Engineer: What is the target, and where does the binder sit?

Analyst: The target is a quercetin dioxygenase-like cupin family protein from Williamsia, and the sequence used may be one domain of it. The binder is a 65-residue minibinder.

Engineer: Here are the two sequences we start from.
Target: MHIVRSSIDTAKGPKDWFTGDVYIDAVAAAPAPSRVSANLVHFMPGARTHWHRHALSQSVFVTEGVGLCQRRGGPVEVIRPGDRVLFEANEEHWHGAAPTRLMVHLAINEADDDNAAVEWLSPVTDDEYNQA
Starting binder: MKEDIEIGESLLKKFEENKGNPLFARVIARLLRKQYRKFKEKGYYKKPEAKAVYKKIKALLESIS

Predicted starting complex, target first:
Amino acid sequence: MHIVRSSIDTAKGPKDWFTGDVYIDAVAAAPAPSRVSANLVHFMPGARTHWHRHALSQSVFVTEGVGLCQRRGGPVEVIRPGDRVLFEANEEHWHGAAPTRLMVHLAINEADDDNAAVEWLSPVTDDEYNQA
Amino acid sequence: MKEDIEIGESLLKKFEENKGNPLFARVIARLLRKQYRKFKEKGYYKKPEAKAVYKKIKALLESIS
């Protein structure tokens, strides 16, 4: 049993993967043979991921604020506290905060043995983002 | 240490920009409390490079407590 008292290791999301200001707290990083990781991700208003995809699925659970998400080829969807989103394996998508609202979500990821955990793609343009 | 200072400065700026919205201010303040604990735990309050940011975070948190 390992108790980590209230995490103090907040990281800032890099510009290569995020537009706007994003702050990330590690929640879980299970040791081998487990491959589960979880992060609490804080998106400032207007901030979002780049387009990306996972080799396995990603689950997102919204805890605060108002978020947006979109799969490639689909509409921009609004997500609110209590909503759960499953992004399927290899599904190109993005998620982030609404233009004037922050958003916080838990992200649960499952890693595999190679670099196929996440493939980061192009930034989400203002035109794409503002379709909501 | 350098990254921790930059995160602290970024959060202070975001708090100022969002202090007019109580929910946003509360979320950002929660992150600032974590930065404050990190600065204390790592002894940054004794370091010239971090001392100014440490004092700003401390003063802000005291003003909203």
């Amino acid at each position: 049993m390992h108790i980590v008292r209230s995490s103090i290791d907040t990281a800032k999301g890099p510009k290569d993967w995020f537009t706007g200001d994003v702050y990330i707290d590690a929640v879980a990083a299970a040791p081998a043979p487990s491959r589960v990781s979880a992060n609490l991700v804080h998106f400032m208003p207007g901030a979002r991921t780049h387009w990306h995809r996972h080799a396995l699925s990603q689950s997102v659970f919204v805890t605060e604020g108002v978020g947006l998400c979109q799969r490639r080829g689909g509409p921009v969807e609004v997500i609110r506290p209590g909503d759960r989103v499953l992004f399927e394996a290899n599904e190109e998508h993005w998620h982030g905060a609404a233009p004037t609202r922050l958003m916080v979500h838990l992200a649960i990821n499952e890693a595999d043995d190679d670099n196929a955990a996440v493939e980061w793609l192009s930034p989400v343009t203002d035109d794409e983002y503002n379709q909501a | 240490m350098k990254e921790d200072i930059e995160i602290g400065e970024s959060l202070l700026k975001k708090f100022e920009e969002n202090k007019g919205n109580p929910l946003f201010a509360r979320v950002i303040a929660r992150l600032l409390r974590k930065q404050y604990r990190k600065f204390k735990e790592k002894g940054y309050y004794k370091k010239p490079e971090a001392k100014a940011v440490y004092k700003k975070i401390k003063a802000l948190l005291e003003s909203i407590s």

Analyst: The site combines loops and strands. One loop runs from the target's Ser6 to Lys12; beside it lie Asp21, Tyr23, Asp25 and His42, then Met44, Pro45, Glu64, Arg101, Leu102 and Val104. So it offers greasy patches, acidic residues and one prominent lysine. The binder covers it with two helices. In helix 1, Ile7 rests on the target's Ala11 and Lys12, Ser10 hydrogen-bonds to Tyr23, and Lys14 forms a salt bridge with Asp21. In helix 2, Phe24, Val27, Ile28 and Leu31 supply the greasy contacts, while Arg30, Lys34, Arg37 and Lys38 supply the polar ones. The structures and the outcomes are all computed, not measured, so real binding could turn out differently.

Engineer: The first mutant carries three substitutions in helix 2: valine in place of Ile28, arginine in place of Lys34 and proline in place of Glu41. How does it compare with the starting design?

Analyst: It is predicted to destabilize the complex severely, so the starting design remains the incumbent. Before the change, Ile28 lies against the target's Met44, Lys34 hydrogen-bonds to the backbone of Ser7 and pairs with Asp25, and Glu41 only grazes Ile8. Afterwards the model finds no placement it trusts, so there are no new contacts to read. Proline inside a helix tends to disrupt it, which may be the cause, but the three changes are not separated.

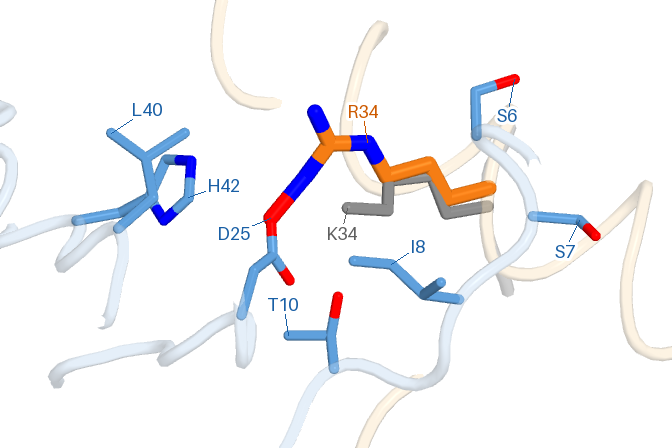
Close-up of arginine in place of the binder's Lys34 near the target's Ser7 and Asp25, with the old side chain gray, the new one orange and the target's residues blue. In every panel, a dashed line is a polar contact in that particular model; the description keeps to bonds found in a majority of the models.

Engineer: Next, glutamate in place of Ser10, in helix 1 and facing the target's Tyr23. What does a negative charge do there?

Analyst: This mutant is predicted to stabilize the complex and becomes the incumbent. Ser10 has only its contact with Tyr23. Glu10 keeps that hydrogen bond and adds a salt bridge with the target's Lys12, which probably outweighs having the target's acidic Asp21 close by. There are costs elsewhere: Lys34 loses its hydrogen bond to the Ser7 backbone, and Phe24 shifts from Thr100 and Arg101 towards Met44.

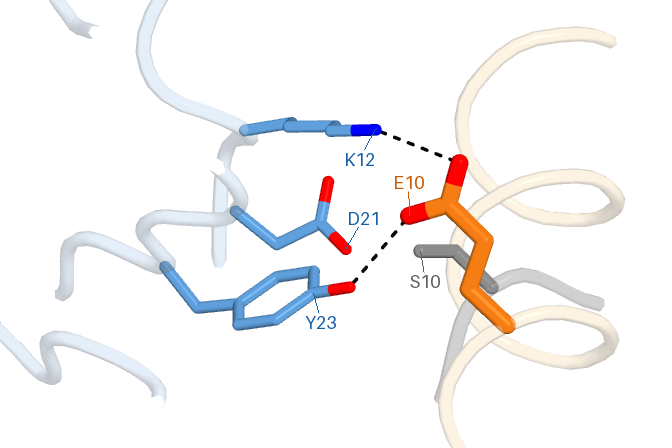
Close-up of glutamate in place of the binder's Ser10, with the target's Lys12, Asp21 and Tyr23.

Engineer: Now alanine in place of Leu31, in the middle of helix 2. How much does that side chain matter?

Analyst: A great deal, it seems: the mutant is predicted to destabilize the complex by a wide margin, and the incumbent stays. Leu31 lies against the target's Tyr23 and His42. With alanine, the model cannot settle on a reliable pose. The likely reason is size, since alanine is too short to fill the space leucine occupies.

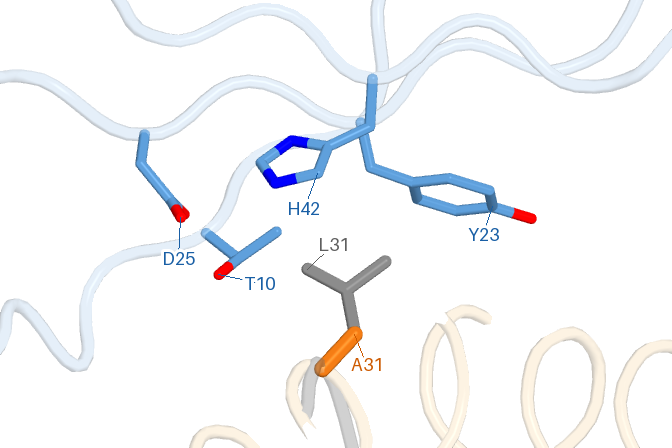
Close-up of alanine in place of the binder's Leu31, laid onto the earlier design's pose, with the target's Tyr23 and His42.

Engineer: The next mutant has aspartate in place of Asn21, in the loop between the helices, plus alanine in place of Glu41 and glutamate in place of Lys42. Do these edge positions count?

Analyst: Together they are predicted to stabilize the complex, and this mutant is the new incumbent. The contacts don't explain why. Positions 21 and 42 have no steady contact with the target before or after, and residue 41 merely brushes Ile8 in both versions. The one gain is indirect: Leu23 now rests on the target's Leu102. Which substitution helps is unknown.

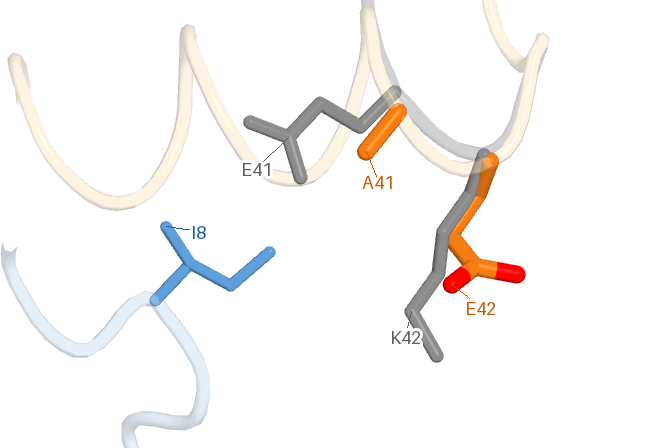
Close-up of alanine in place of the binder's Glu41 and glutamate in place of Lys42, with the target's Ile8.

Engineer: Then serine in place of Glu10, tyrosine in place of Lys14 and arginine in place of Gln35, all at once. Where does that land?

Analyst: It is predicted to leave stability about where it was, so the incumbent is kept. Ser10 retains the hydrogen bond to Tyr23 but gives up the salt bridge with Lys12. Tyr14 swaps Lys14's salt bridge with the target's Asp21 for a hydrogen bond, and still touches Asp21 and Met44. Arg35 gains a hydrogen bond to the backbone of Thr10. Meanwhile Glu3 loses its hydrogen bond to the Lys12 backbone, and Leu23 and Leu31 each lose a contact. Gains and losses may cancel, but the trio cannot say which substitution does what.

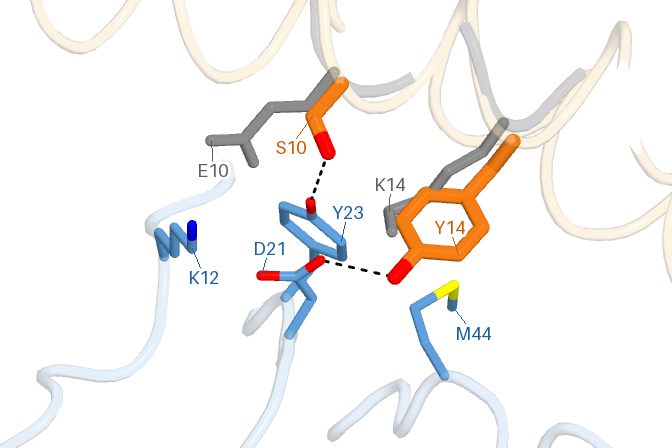
Close-up of tyrosine in place of the binder's Lys14 and serine in place of Glu10, with the target's Lys12, Asp21, Tyr23 and Met44.

Engineer: Back to position 31, this time with methionine in place of Leu31. Does it behave like leucine?

Analyst: Nearly so: no real change in stability is predicted, and the incumbent stays. Met31 covers the same two target residues, Tyr23 and His42. Both side chains are greasy and of similar size, which probably explains the tie. Around it, Val27 picks up Glu64, while Leu23 loses Leu102 and Lys34 no longer lies against Asp25.

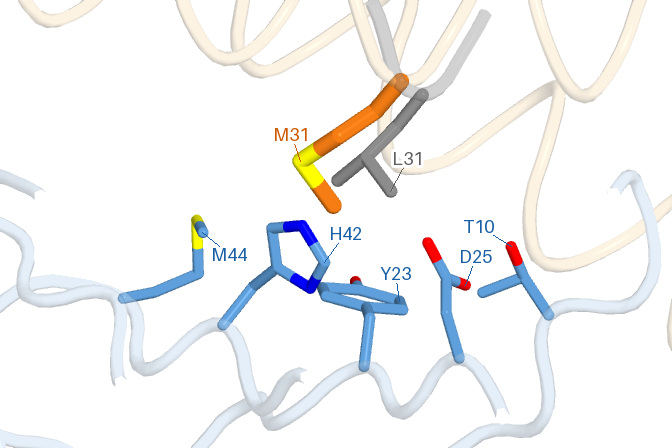
Close-up of methionine in place of the binder's Leu31, with the target's Tyr23 and His42.

Engineer: Three more in helix 2: alanine in place of Val27, lysine in place of Arg30 and glutamate in place of Lys38. What happens?

Analyst: The complex is predicted to be strongly destabilized, and the incumbent is unchanged. Val27 had been against the target's Leu102 and Val104, Arg30 paired with Glu64, and Lys38 touched Ile8 and paired with Asp9. None of this survives in a pose the model trusts. Glutamate at 38 would put a negative charge where a positive one had met Asp9, a plausible fault, though the other two changes could share the blame.

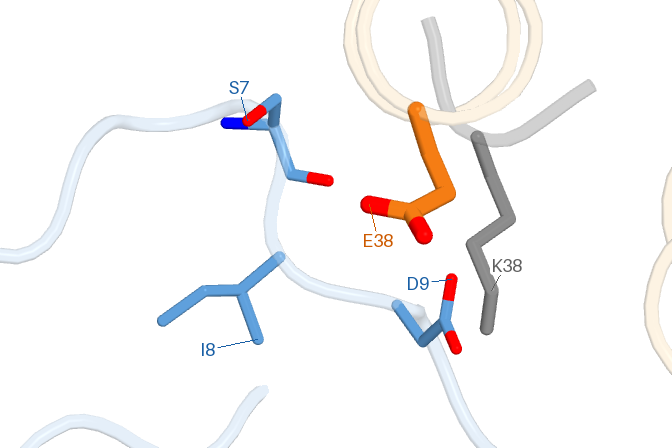
Close-up of glutamate in place of the binder's Lys38, with the target's Ile8 and Asp9.

Engineer: A single change next: asparagine in place of Lys14, which faces the target's Asp21, Tyr23 and Met44. Better or worse?

Analyst: Worse: it is predicted to destabilize the complex, and the incumbent holds. Asn14 makes a hydrogen bond to the target's Asp21 and still reaches Met44, but the salt bridge and the contact with Tyr23 are gone. Asparagine is shorter and uncharged, so it probably replaces too little of what lysine provided. The binder's own Asp21 gains a salt bridge with the target's Arg101, evidently not enough to compensate.

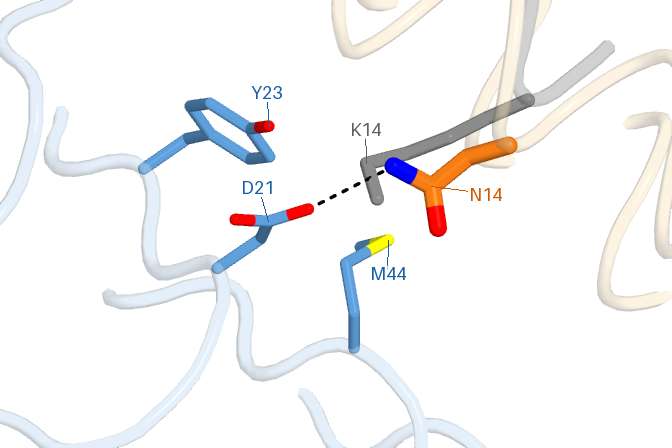
Close-up of asparagine in place of the binder's Lys14, with the target's Asp21, Tyr23 and Met44.

Engineer: Now arginine in place of Glu10, phenylalanine in place of Lys14 and leucine in place of Ala41. How does that set do?

Analyst: It is predicted to destabilize the complex, so the incumbent remains. Arg10 pairs with the target's Asp21 but sits near Lys12, a like charge, where Glu10 had a salt bridge; the hydrogen bond to Tyr23 disappears too. Phe14 rests on Asp21 and Met44 without any polar link to Asp21. Leu41 still only skims Ile8. The charge reversal at 10 is a reasonable suspect, but nothing here isolates it.

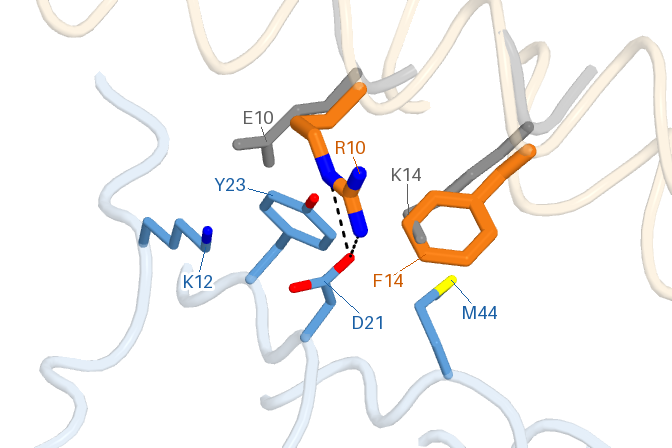
Close-up of phenylalanine in place of the binder's Lys14 and arginine in place of Glu10, with the target's Lys12, Asp21, Tyr23 and Met44.

Engineer: The next mutant has asparagine in place of Glu3, threonine in place of Ile7 and isoleucine in place of Leu23. What is the verdict?

Analyst: A loss again: the mutant is predicted to destabilize the complex, and the incumbent stays. Glu3 had hydrogen-bonded to the backbone of Lys12, and Asn3 makes no steady contact. Ile7 had covered Ala11, Lys12 and Tyr23; Thr7 keeps only Tyr23, perhaps because it is smaller and less greasy. Ile23 has just a marginal touch on Glu64 and Leu102. All three positions lose something, so the blame can't be divided.

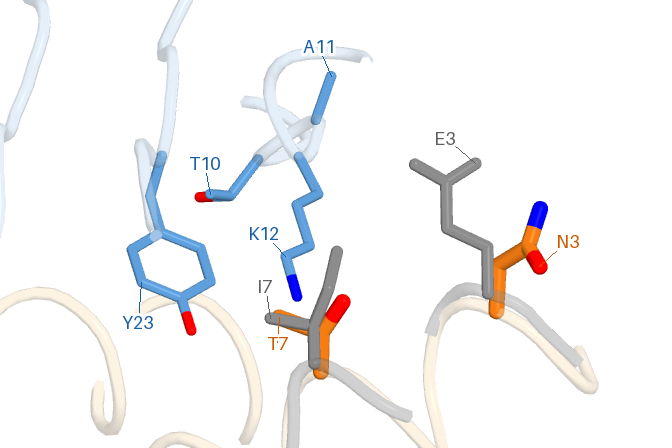
Close-up of threonine in place of the binder's Ile7 and asparagine in place of Glu3, with the target's Ala11, Lys12 and Tyr23.

Engineer: What about leucine in place of Phe24, at the greasy end of helix 2?

Analyst: Stability is predicted to be essentially unchanged, and the incumbent is kept. Leu24 meets the same target residues as Phe24 did: Met44, Pro45 and Leu102. Greasy bulk appears to be enough here, with no clear need for an aromatic ring. The one recorded loss is Ile28's contact with Met44.

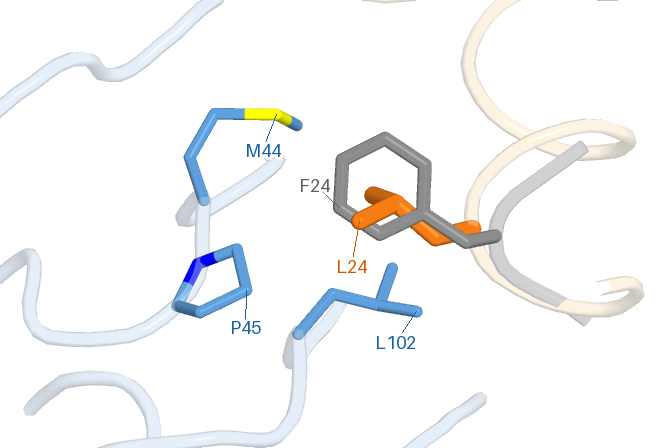
Close-up of leucine in place of the binder's Phe24, with the target's Met44, Pro45 and Leu102.

Engineer: Tyrosine in place of Lys14 appeared earlier in a trio. What does it do alone?

Analyst: Alone, it is predicted to stabilize the complex, and this mutant becomes the incumbent. Lys14's salt bridge with the target's Asp21 gives way to a hydrogen bond from Tyr14, which also lies against Asp21 and Met44. The contact with Tyr23 is lost. Tyrosine may suit the spot because it offers a large aromatic surface and a polar group together. Nearby, Glu3 now also rests on Lys12, while Leu23 moves off Leu102.

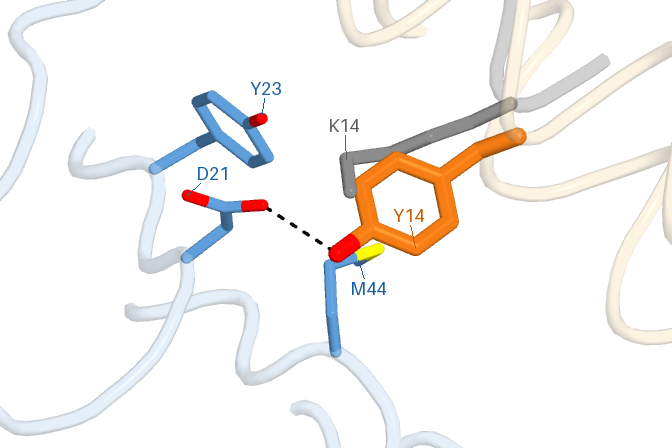
Close-up of tyrosine in place of the binder's Lys14, with the target's Asp21, Tyr23 and Met44.

Engineer: Next, lysine in place of Glu6, which has a salt bridge with the target's Lys12. Does reversing that charge matter?

Analyst: Hardly: stability is predicted to stay about the same, and so does the incumbent. That is surprising, because the salt bridge is replaced by two like charges near each other, and Glu3 loses its contact with Lys12. The contacts alone would suggest a penalty, and they don't explain its absence. Perhaps this salt bridge contributes little.

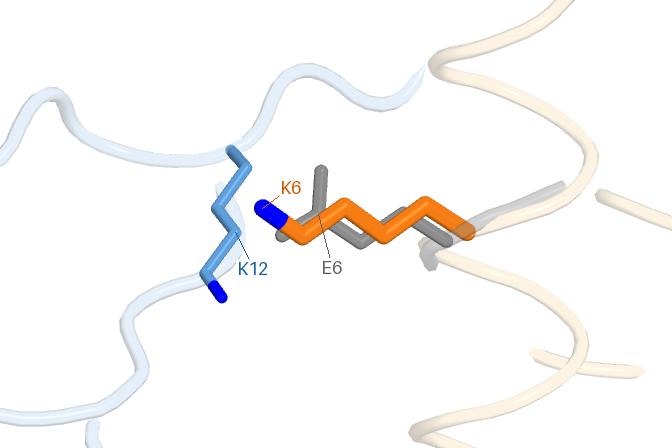
Close-up of lysine in place of the binder's Glu6, with the target's Lys12.

Engineer: Position 7 again, now with tyrosine in place of Ile7. Does a larger side chain help?

Analyst: No, it is predicted to destabilize the complex badly, and the incumbent stands. Tyr7 touches the target's Thr10 and Tyr23 but leaves Ala11 and Lys12. Its neighbours suffer as well: Glu3 loses both its contacts with Lys12, and Glu10 no longer rests on that lysine. The bulkier ring probably fits poorly where isoleucine was compact.

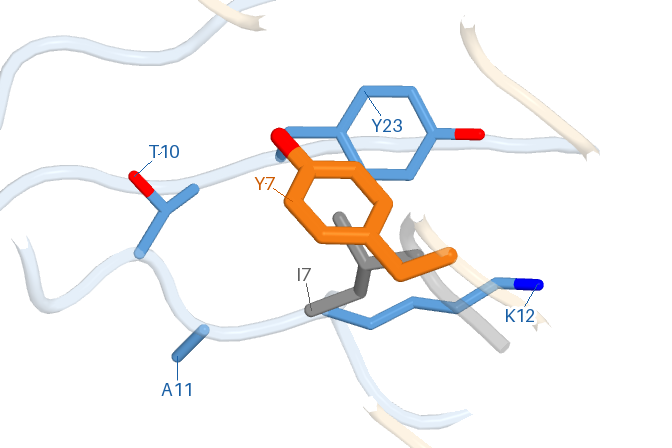
Close-up of tyrosine in place of the binder's Ile7, with the target's Thr10, Ala11, Lys12 and Tyr23.

Engineer: Then glutamine in place of Ile7, glutamine in place of Leu23 and leucine in place of Arg37. Can polar groups take over?

Analyst: Not in this combination, which is predicted to destabilize the complex; the incumbent is retained. Gln7 hydrogen-bonds to the backbone of Thr10 and keeps Tyr23, but loses Ala11 and Lys12. Gln23 gains hydrogen bonds to the target's Glu64 and Arg101 where Leu23 had rested on Glu64. Leu37 stays against Ile8 but drops Arg37's hydrogen bond to Ser6. The new polar contacts apparently don't repay the losses, though no single change can be blamed.

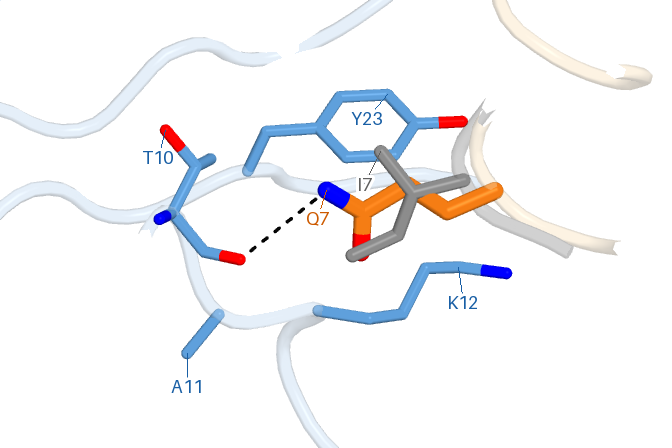
Close-up of glutamine in place of the binder's Ile7, with the target's Thr10, Ala11, Lys12 and Tyr23.

Engineer: And threonine in place of Leu31?

Analyst: This one is predicted to destabilize the complex, and the incumbent is unchanged. Leu31 covers the target's Tyr23 and His42, whereas Thr31 has only a faint touch on Thr10 and His42. Threonine is smaller and more polar, so it probably leaves the greasy contact unfilled. Lys34 also loses its hydrogen bond to the Ser7 backbone.

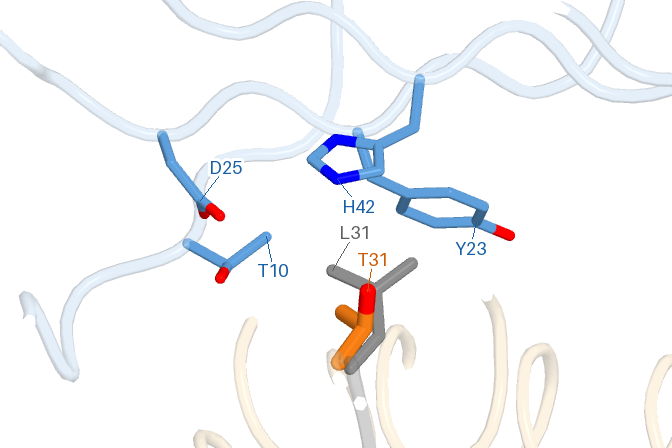
Close-up of threonine in place of the binder's Leu31, with the target's Tyr23 and His42.

Engineer: Which design stands at the end, and how does it differ from the start?

Analyst: The best is the mutant that introduced Tyr14. It carries five substitutions relative to the start: Glu10, Tyr14, Asp21, Ala41 and Glu42. It is predicted to be far more stable in complex than the starting design, and its modelled interface is a confident one.
Final binder: MKEDIEIGEELLKYFEENKGDPLFARVIARLLRKQYRKFKAEGYYKKPEAKAVYKKIKALLESIS

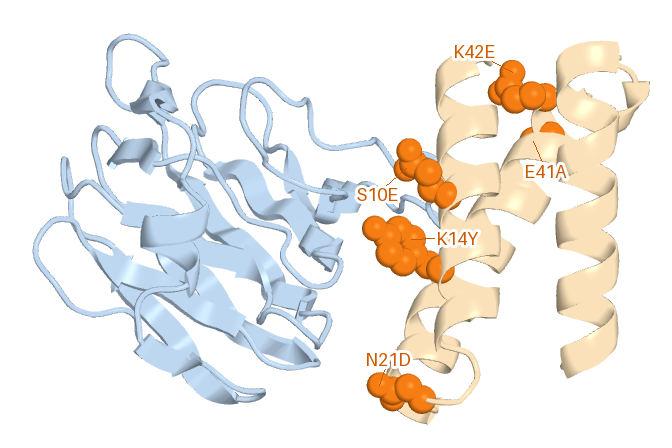
The whole final complex, with the target pale blue, the binder pale orange and the side chains that differ from the start shown as orange spheres.

Engineer: So what does this target want from a binder?

Analyst: The predictions favor a greasy core flanked by matched charges. Position 31 has the clearest evidence: leucine or methionine serves against the target's Tyr23 and His42, while threonine is worse and alanine much worse. Position 24 accepts phenylalanine or leucine against Met44, Pro45 and Leu102. Position 7 favors isoleucine; tyrosine alone does great harm, and threonine and glutamine appear only in losing combinations.

At position 14, facing the target's Asp21 and Met44, tyrosine is favored over lysine, and asparagine falls below lysine. Phenylalanine was tried only within a losing set, so the value of tyrosine's polar group remains an inference. At position 10, glutamate beats serine when tested alone, in keeping with its salt bridge to Lys12. Arginine there belongs to a losing trio, so avoiding positive charge is sensible but unproven. A salt bridge on paper is no guarantee of value, as position 6 shows.

Keep Val27, Arg30 and Lys38 together unless each is tested singly, and be wary of proline within helix 2. The benefit of the changes at 21, 41 and 42 is predicted only for the set, and the contacts offer no reason for it.